Shaping an antibody against a weevil lipid-binding protein

A surface that mixes oily side chains with closely spaced acids and bases poses an awkward chemical problem. A binder has to cover the hydrophobic parts while leaving nearby charges either paired or wet. The target here, a lipocalin/cytosolic fatty-acid binding domain-containing protein from weevils (Curculionidae), presents such a surface across two helices and their neighboring loops and strands.

Target sequence: MSKLVGKYTHVRSENLDEYFKAVGVPYIPRKMMCASNPTIDISKSDDGKWTINTSTLFRTSTYTFNLGEEYEENMPGVVIKCTANLSDDKLIIECVSPDNSKVLRVYETTDDGMTITYKHEASGKEAVRHFKRTE

Starting antibody Fv: VH: EVQLVQSGAEVKKPGSSVKVSCKASGGTFSEFTYSWVRQAPGQGLEWMGVIVPAYGTTNYAQKFQGRVTITADESTSTAYMELSSLRSEDTAVYYCARTLNDPDKEEDITYWGQGTLVTVSS VL: NFMLTQPHSVSESPGKTVTISCTRSSGDIFWGGVQWYQQRPGSAPTTVIYDGIFRPSGVPDRFSGSIDSSSNSASLTISGLKTEDEADYYCQSRIFFSRFKVFGGGTKLTVL

Co-folded model of the target and the binder:
């Protein structure tokens, strides 16, 4: 069972505004995303599928996927193609942005929670969200 | 004070290329994104593409993919747009425009150059 | 890959109020953002509204912008209409997570 399975609440973020501006998020939604405090529920089914539920005041998203298989994420106003893999106990989700560059989300456990590291290949910009485990 | 000064009007033959320059003044060049927009006679504005000099990235409208190249030279504070394989329907006024690319600033105001007329005739 | 639809033309008398609509065909207009540009005949465009609702310095406060997510549209409103407001007006929006942009077809404002 992956250590990532569990429930998490947002604690703090670093460099989100610069990251979102680099990937091309417009001003108002960028400020809203930076101000959001998501809760995250990571689960794994008996057949090995992963499910990540992310909830904010604005939206709730749920994605169910198999490792190594392409799936779609419905971002506001766009559909992007993603593939998730495990490497060194990290869940790495690689997506192709609408401008055909790679964006990554790296989920990694900490002593009392989890971090999500966001990486934009073309600009080299990175951001981090810090979470604490609630279950 | 922010200003964009474009190169002068050009007359081109079909099949040739044109390269329009856009010299920027005011502010730090790499703090802005640079877009190119054209307007055919009597028509609306048509977005062509953008360069983000700080990241070296570009995005082009699908219609122009393969014919347009947008570049920037920070040492001269100049953005360029080159359009190849010109056709008569490429006759238009070509505008450069810049928008602040600083996440710590609250303004995303677009500033426009004066426009460059490119005429494609046989 | 979306379209922005504007009325082809609008007209109104000096001193009155006019509203120009901009409707996005797909994708949430709020998340794409909206710019509004004024273009007088023979001139380069100028920004009158950015990020849906904000005015640049020097733009009169009789210009205002709004976004309506339920109709997936934006509006430019000009109150106290003046003859100098006669121009073409363009909206612009973009793909979320991209700098790829689309212009509306433009609206010719006539002040009678």
């Amino acid at each position: 069972m992956s250590k990532l399975v569990g429930k998490y609440t947002h604690v703090r973020s670093e460099n989100l505004d610069e990251y979102f501006k680099a990937v091309g998020v417009p001003y108002i939604p960028r400020k809203m995303m930076c101000a959001s405090n998501p809760t995250i529920d990571i689960s794994k089914s008996d057949d090995g599928k992963w499910t990540i539920n992310t909830s904010t005041l604005f939206r709730t998203s749920t994605y169910t996927f198999n490792l190594g298989e392409e799936y779609e994420e419905n971002m506001p106003g766009v559909v992007i193609k993603c593939t998730a893999n495990l490497s060194d106990d990290k869940l790495i989700i690689e997506c192709v942005s609408p401008d055909n560059s790679k964006v990554l989300r790296v989920y990694e456990t900490t002593d009392d929670g989890m971090t999500i590291t966001y990486k934009h290949e073309a600009s080299g910009k990175e951001a981090v969200r810090h979470f604490k485990r609630t279950e | 004070e922010v200003q964009l000064v474009q190169s002068g009007a050009e007359v081109k033959k079909p099949g040739s290329s044109v390269k329009v320059s856009c010299k920027a003044s005011g502010g730090t060049f790499s703090e802005f994104t640079y877009s190119w927009v054209r307007q055919a006679p009597g028509q609306g504005l048509e977005w062509m593409g953008v360069i983000v000099p700080a990241y070296g990235t570009t995005n082009y409208a699908q219609k122009f993919q393969g014919r347009v190249t947008i570049t920037a030279d920070e040492s001269t504070s100049t953005a360029y747009m080159e359009l190849s394989s010109l056709r008569s329907e490429d006759t238009a006024v070509y505008y450069c425009a810049r928008t602040l690319n600083d996440p710590d600033k609250e303004e995303d105001i677009t500033y426009w150059g004066q426009g460059t007329l490119v005429t494609v005739s046989s | 890959n979306f379209m922005l639809t504007q009325p082809h033309s609008v007209s109104e008398s000096p001193g009155k109020t006019v509203t120009i609509s901009c409707t996005r065909s797909s994708g949430d207009i709020f998340w794409g953002g909206v710019q509004w540009y004024q273009q007088r005949p023979g001139s380069a465009p100028t920004t009158v509204i950015y990020d849906g609702i904000f005015r640049p310095s020097g733009v009169p406060d009789r210009f205002s912008g709004s976004i309506d997510s339920s109709s997936n549209s934006a509006s430019l409103t000009i109150s106290g209409l003046k003859t100098e407001d006669e121009a073409d007006y363009y909206c612009q929006s973009r793909i979320f997570f991209s700098r790829f942009k689309v212009f509306g077809g433009g609206t010719k404002l006539t002040v009678l």

Antibody residues carry HC or LC for the heavy or light chain, and residues without a chain label belong to the target. Numbering runs sequentially along each chain. All structures and binding effects are computed rather than measured, with a model scoring each interface. Every variant is built on and compared with the best design so far, called the reference.

The first variant pairs HC L100A in CDR-H3 with LC R94N in CDR-L3, and is predicted to be neutral. The leucine's backbone hydrogen bonds to target K21, while the arginine bonds to the backbone of G24 and rests against P26. Neither replacement keeps a steady contact, and it is unclear why these losses cost so little. The starting design remains the reference.

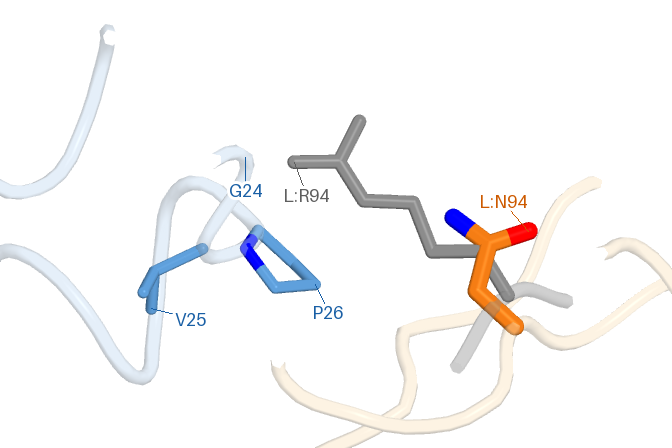
LC R94N beside target G24, V25 and P26, with the old side chain gray, the new one orange and the target blue. Only one of the repeated predictions is pictured each time, with dashes for its possible hydrogen bonds; the description keeps to bonds found in a majority of the models.

LC F97W, in CDR-L3, leaves predicted binding about the same. Phenylalanine lies against target V23 and V25, and the larger tryptophan keeps both while reaching F20, M33 and M75. Touching more hydrophobic residues does not automatically improve an interface, and the replacement is not kept.

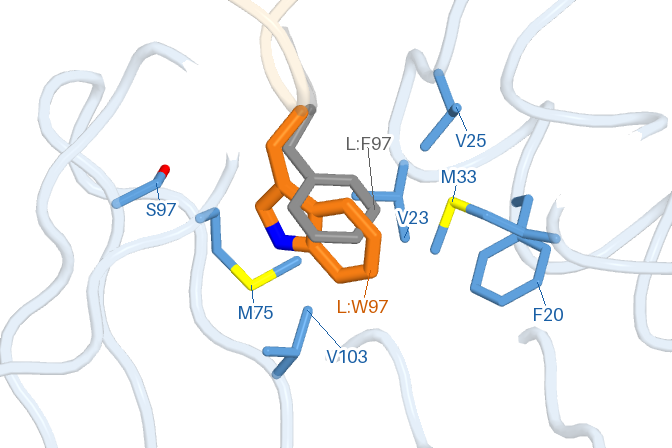
LC F97W among target F20, V23, V25, M33 and M75.

Adding a methyl group to CDR-L1 with LC G32A is neutral by the score. Glycine and alanine both only graze target P26, although neighboring LC W31 picks up M32. There seems to be room for the methyl but little for it to do, so glycine stays.

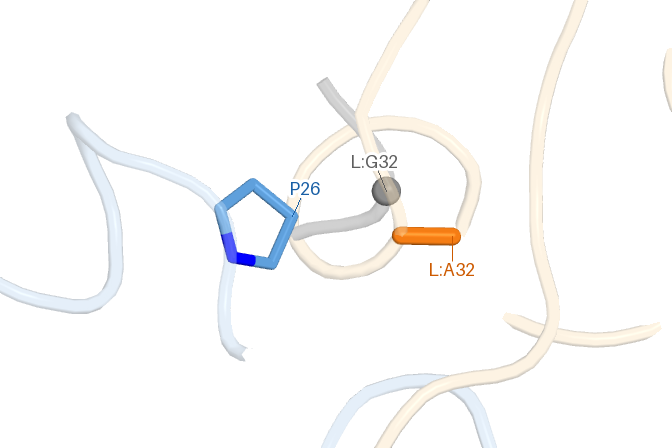
LC G32A near target P26.

HC N101V in CDR-H3, together with LC F96G in CDR-L3, makes no appreciable difference to predicted binding. Valine gives up asparagine's contact with target K21. The phenylalanine spreads over V25, P26, P29, M33, M75 and P76, whereas glycine merely brushes P76, G77 and V78. A new salt bridge from HC D102 to K21 may offset the missing ring. The reference is unchanged.

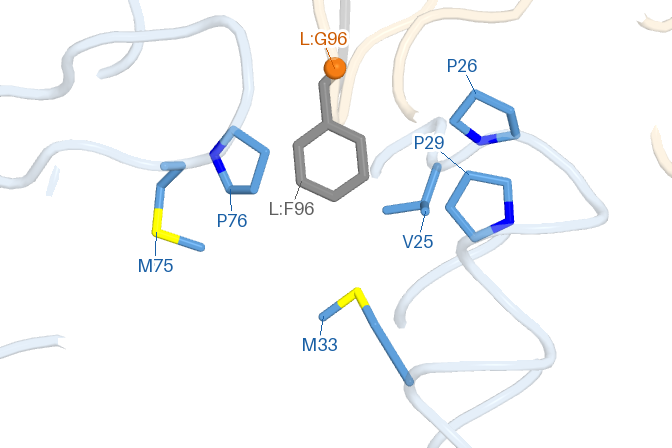
LC F96G against target V25, P26, P29, M33, M75 and P76.

In CDR-L2, LC F54V is predicted to diminish binding. Phenylalanine leans on Y27 and I28 in a target helix, and valine holds neither. Since both side chains are hydrophobic, the likely problem is the loss of reach and of a flat ring to set against the tyrosine. Phenylalanine is retained.

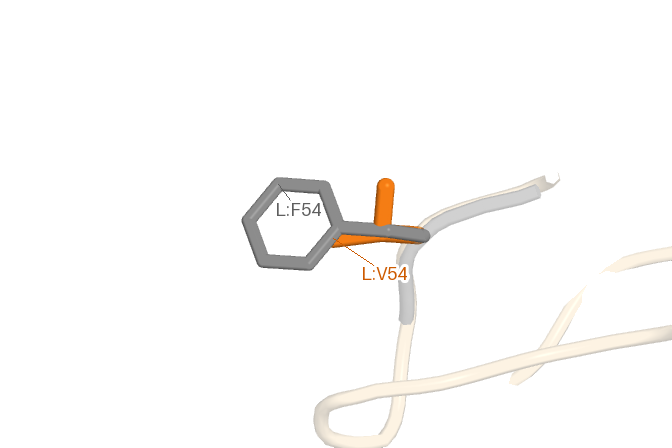
LC F54V, with the old binder laid onto the new pose and no target residue close enough to draw.

The variant combining HC E106D in CDR-H3 with LC W31F in CDR-L1 is superior by the score. Glutamate hydrogen bonds to target Y27. The shorter aspartate still touches that ring but forms a salt bridge with K31, despite coming close to the like charge of D17. On the light chain, phenylalanine keeps P29 and P76 and trades M33 for M32. The salt bridge is a plausible contributor, though the replacements are not separated here. Both enter the reference.

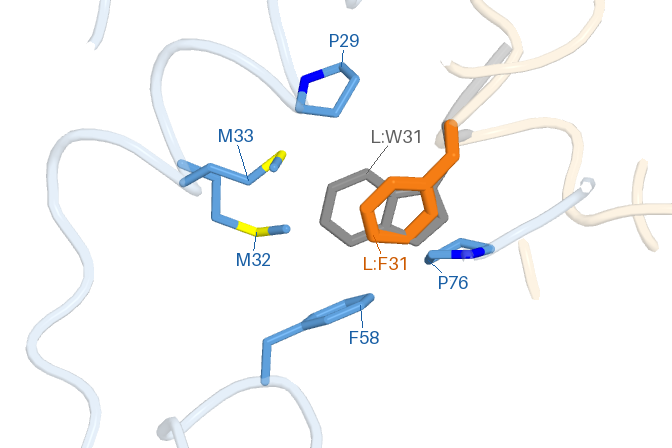
LC W31F near target P29, M32, M33 and P76.

LC F31W with LC F96G is predicted to be neutral. The restored tryptophan adds target M33 to its contacts, while glycine again leaves the hydrophobic patch around V25, P26 and M75. A gain and a loss may be cancelling, or neither may matter much. The pair is set aside.

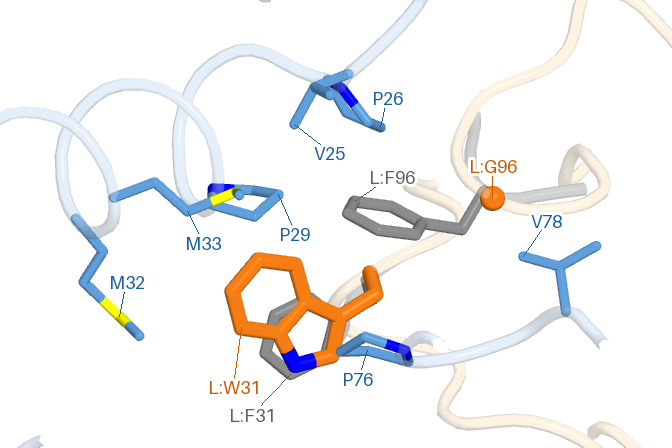
LC F31W and LC F96G with target V25, P26, P29, M32, M33 and P76.

HC P103D, in CDR-H3, is inferior by the score. Proline sits against target E18, but aspartate only skims E18 and K21. In this model the acid finds no salt bridge, so it probably gives up proline's packing and rigidity for little return. Proline stays in the reference.

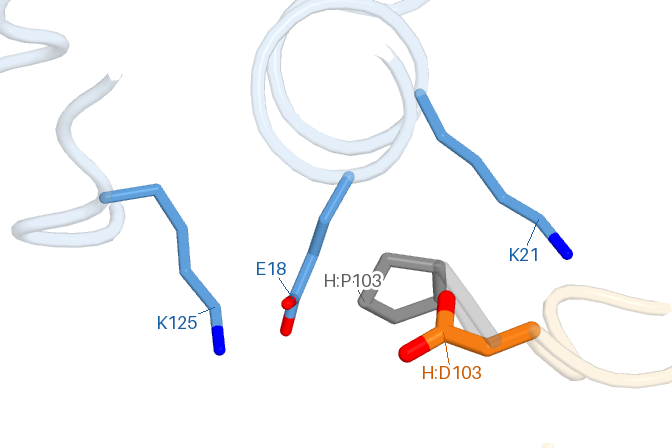
HC P103D near target E18, K21 and K125.

LC R94Q is predicted to boost binding. Glutamine preserves arginine's hydrogen bond to the backbone of target G24, and its packing shifts from G24 to P26. A backbone partner needs no charge, so a neutral amide may do the same job with less bulk and a smaller cost for shedding water. The shorter asparagine tried earlier does not hold this bond. LC Q94 is carried forward.

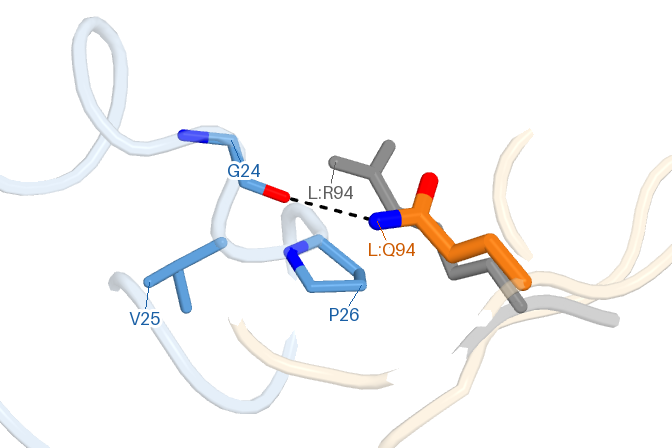
LC R94Q beside target G24, V25 and P26.

Combining HC Y55A in CDR-H2 with HC P103S is predicted to be deleterious. Tyrosine covers target A22 and S123, whereas alanine hardly reaches A122, and serine loses proline's contact with E18. Either loss of packing could be responsible, and neither replacement is kept.

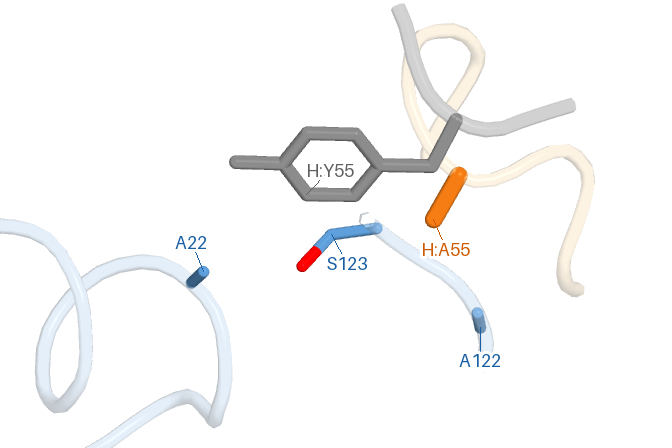
HC Y55A near target A22, A122 and S123.

With HC N101D and LC F96M, the score is essentially level and the reference stands. Asparagine and aspartate both sit at the fringe of target K21. Methionine keeps only V25 and P76 from the ring's broad footprint, another suggestion that LC F96 matters less than its many contacts imply.

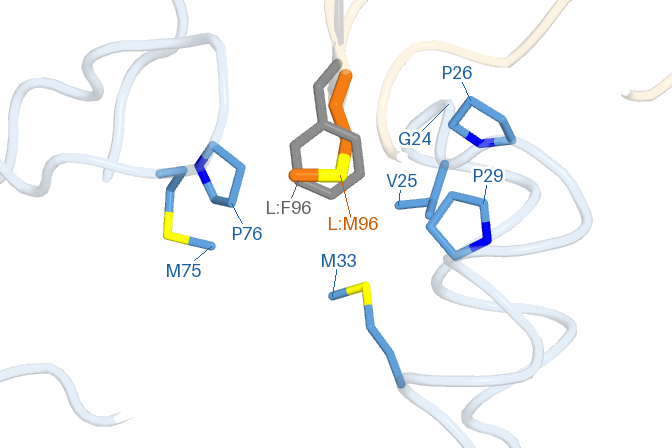
LC F96M among target V25, P26, P29, M33, M75 and P76.

Bringing HC P103D and LC F31W together is predicted to be beneficial. This time the aspartate forms a salt bridge with target K125 while lying against the similarly charged E18. Tryptophan adds M33 to P29, M32 and P76, and elsewhere HC D106 gains a salt bridge with K21. Finding a positive partner may explain why the aspartate fares differently now, but the tryptophan and the LC Q94 background also differ from its earlier test. The pair joins the reference.

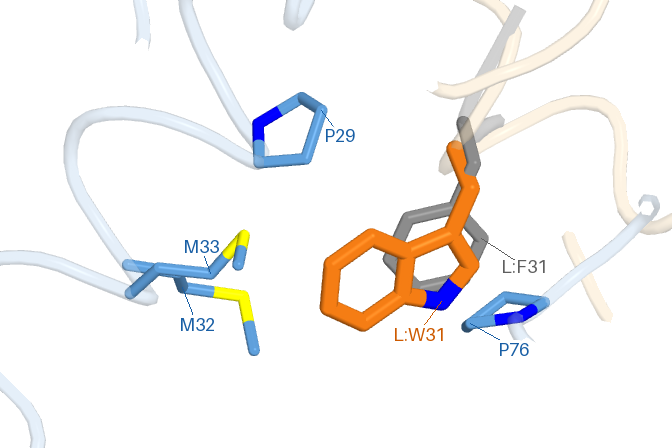
LC F31W against target P29, M32, M33 and P76.

Returning to arginine with LC Q94R is predicted to diminish binding sharply. Both residues bond to the backbone of target G24 and touch P26, so the local contacts do not explain the drop. Farther away, HC D102 loses its backbone hydrogen bond to K21, HC D103 its packing against E18, and HC Y55 its contact with A122. Arginine may disturb how the whole antibody sits, and glutamine stays.

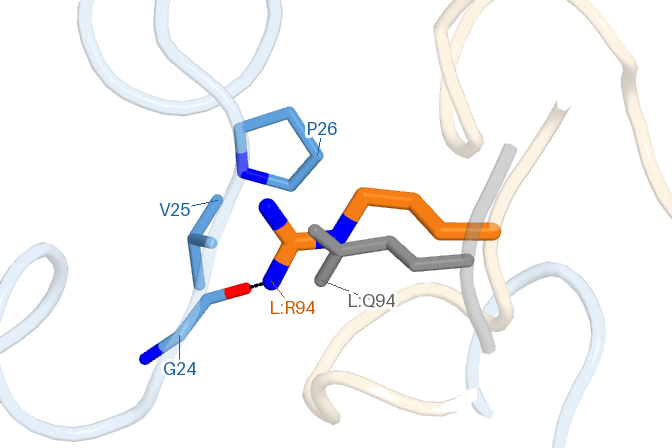
LC Q94R beside target G24, V25 and P26.

The variant carrying LC F30L in CDR-L1 and LC F54L is far inferior by the score. LC L30 holds target I28 and M32 but lets go of P29, and LC L54 has no lasting contact with Y27. Leucine seems a poor substitute for flat rings along this helix, though the loss cannot be divided between the positions. Both phenylalanines remain.

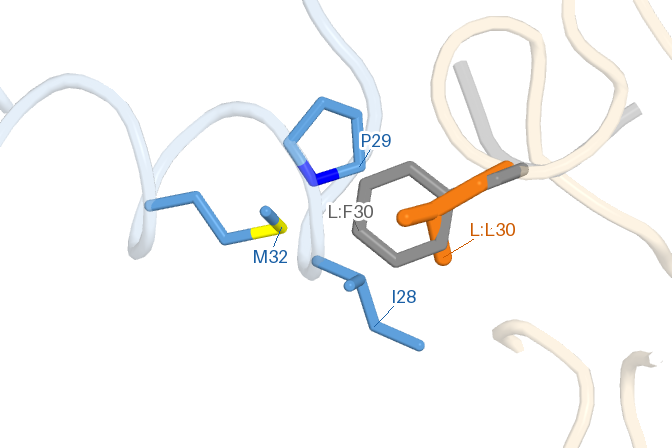
LC F30L against target I28, P29 and M32.

Within CDR-L3, LC F97M plus LC R99Y is predicted to be deleterious. The phenylalanine contacts target V23, V25, I80 and V103, of which methionine keeps only V23. Tyrosine preserves arginine's hydrogen bond to the A22 backbone and adds one to that of K21, but loses the link to target D99. The salt bridge from HC D106 to K21 also disappears. The new contacts apparently fail to cover these losses, and the pair is dropped.

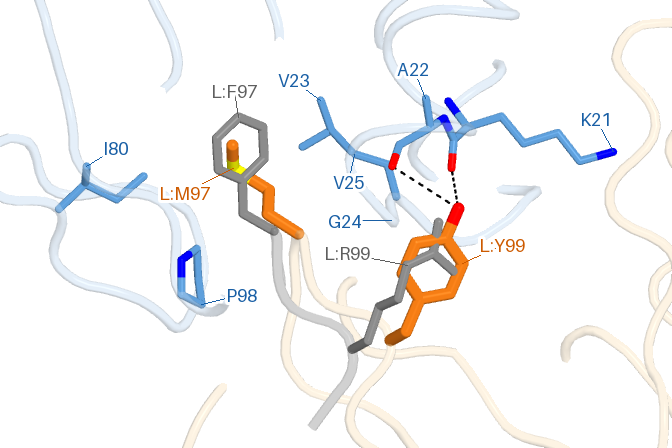
LC F97M and LC R99Y with target K21, A22, V23, V25 and I80.

Predicted binding diminishes when HC N59G in CDR-H2 is combined with LC F96Y. Glycine removes asparagine's hydrogen bond and packing with target D99. Tyrosine leaves V25, P26, P29, M33 and M75 to lie along P76, G77 and V78, perhaps because its hydroxyl suits the oily patch poorly. Either change could carry the penalty, and the reference holds.

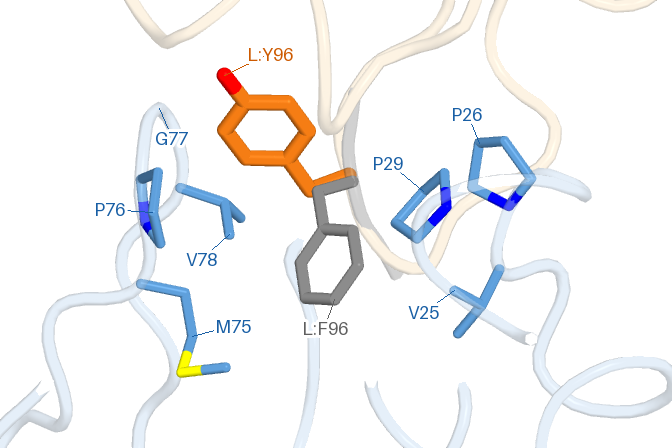
LC F96Y near target V25, P26, P29, M75, P76, G77 and V78.

HC D103H together with LC F54T is predicted to be strongly deleterious. Histidine still touches target E18 and makes a backbone hydrogen bond to K21, but the salt bridge with K125 is gone. Threonine, like valine and leucine before it, loses Y27. Both losses may contribute, and neither replacement is adopted.

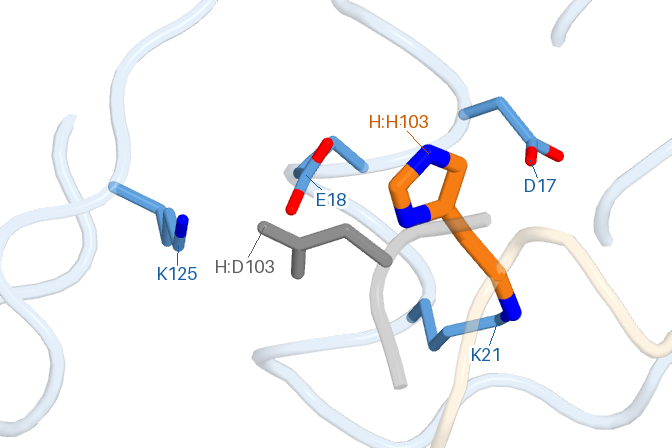
HC D103H among target D17, E18, K21 and K125.

The best design overall carries HC P103D, HC E106D and LC R94Q, with LC W31 back as it began. It is far superior to the start by the score, and its interface is predicted with confidence.

Final sequence: VH: EVQLVQSGAEVKKPGSSVKVSCKASGGTFSEFTYSWVRQAPGQGLEWMGVIVPAYGTTNYAQKFQGRVTITADESTSTAYMELSSLRSEDTAVYYCARTLNDDDKDEDITYWGQGTLVTVSS VL: NFMLTQPHSVSESPGKTVTISCTRSSGDIFWGGVQWYQQRPGSAPTTVIYDGIFRPSGVPDRFSGSIDSSSNSASLTISGLKTEDEADYYCQSQIFFSRFKVFGGGTKLTVL

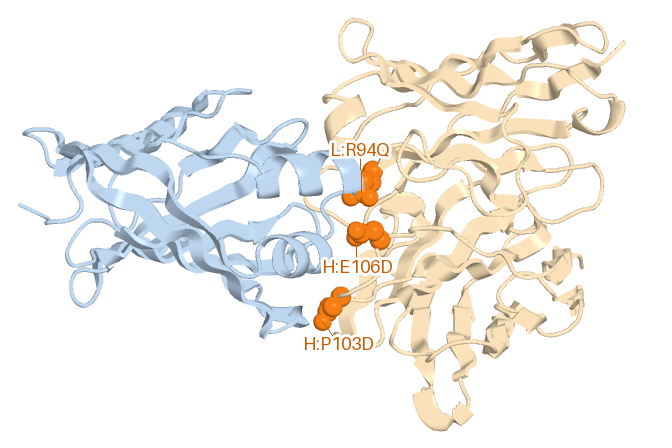
The final complex, with the target pale blue, the binder pale orange and side chains that differ from the start as orange spheres.

Against this target, the predictions favor light-chain aromatic rings over the hydrophobic surface: LC F54 against Y27, LC F30 and LC W31 around P29 and M32, and phenylalanine or tryptophan at LC 97 by V23 and V25. The evidence is most direct for LC F54, where every variant lacking the ring scores lower. At LC 94 they clearly prefer neutral glutamine to arginine for bonding to the G24 backbone.

On the charged side, they favor short acids in CDR-H3 that find positive partners, with HC D106 meeting K21, R30 and K31 and HC D103 meeting K125, although each arrives alongside another replacement. Paired variants also support keeping HC Y55, HC N59 and LC R99. LC 96 is more forgiving, accepting glycine or methionine in the combinations tried. What the predictions discourage is shrinking the rings along the Y27 helix, putting arginine at LC 94, or placing an acid beside E18 without a salt bridge to support it.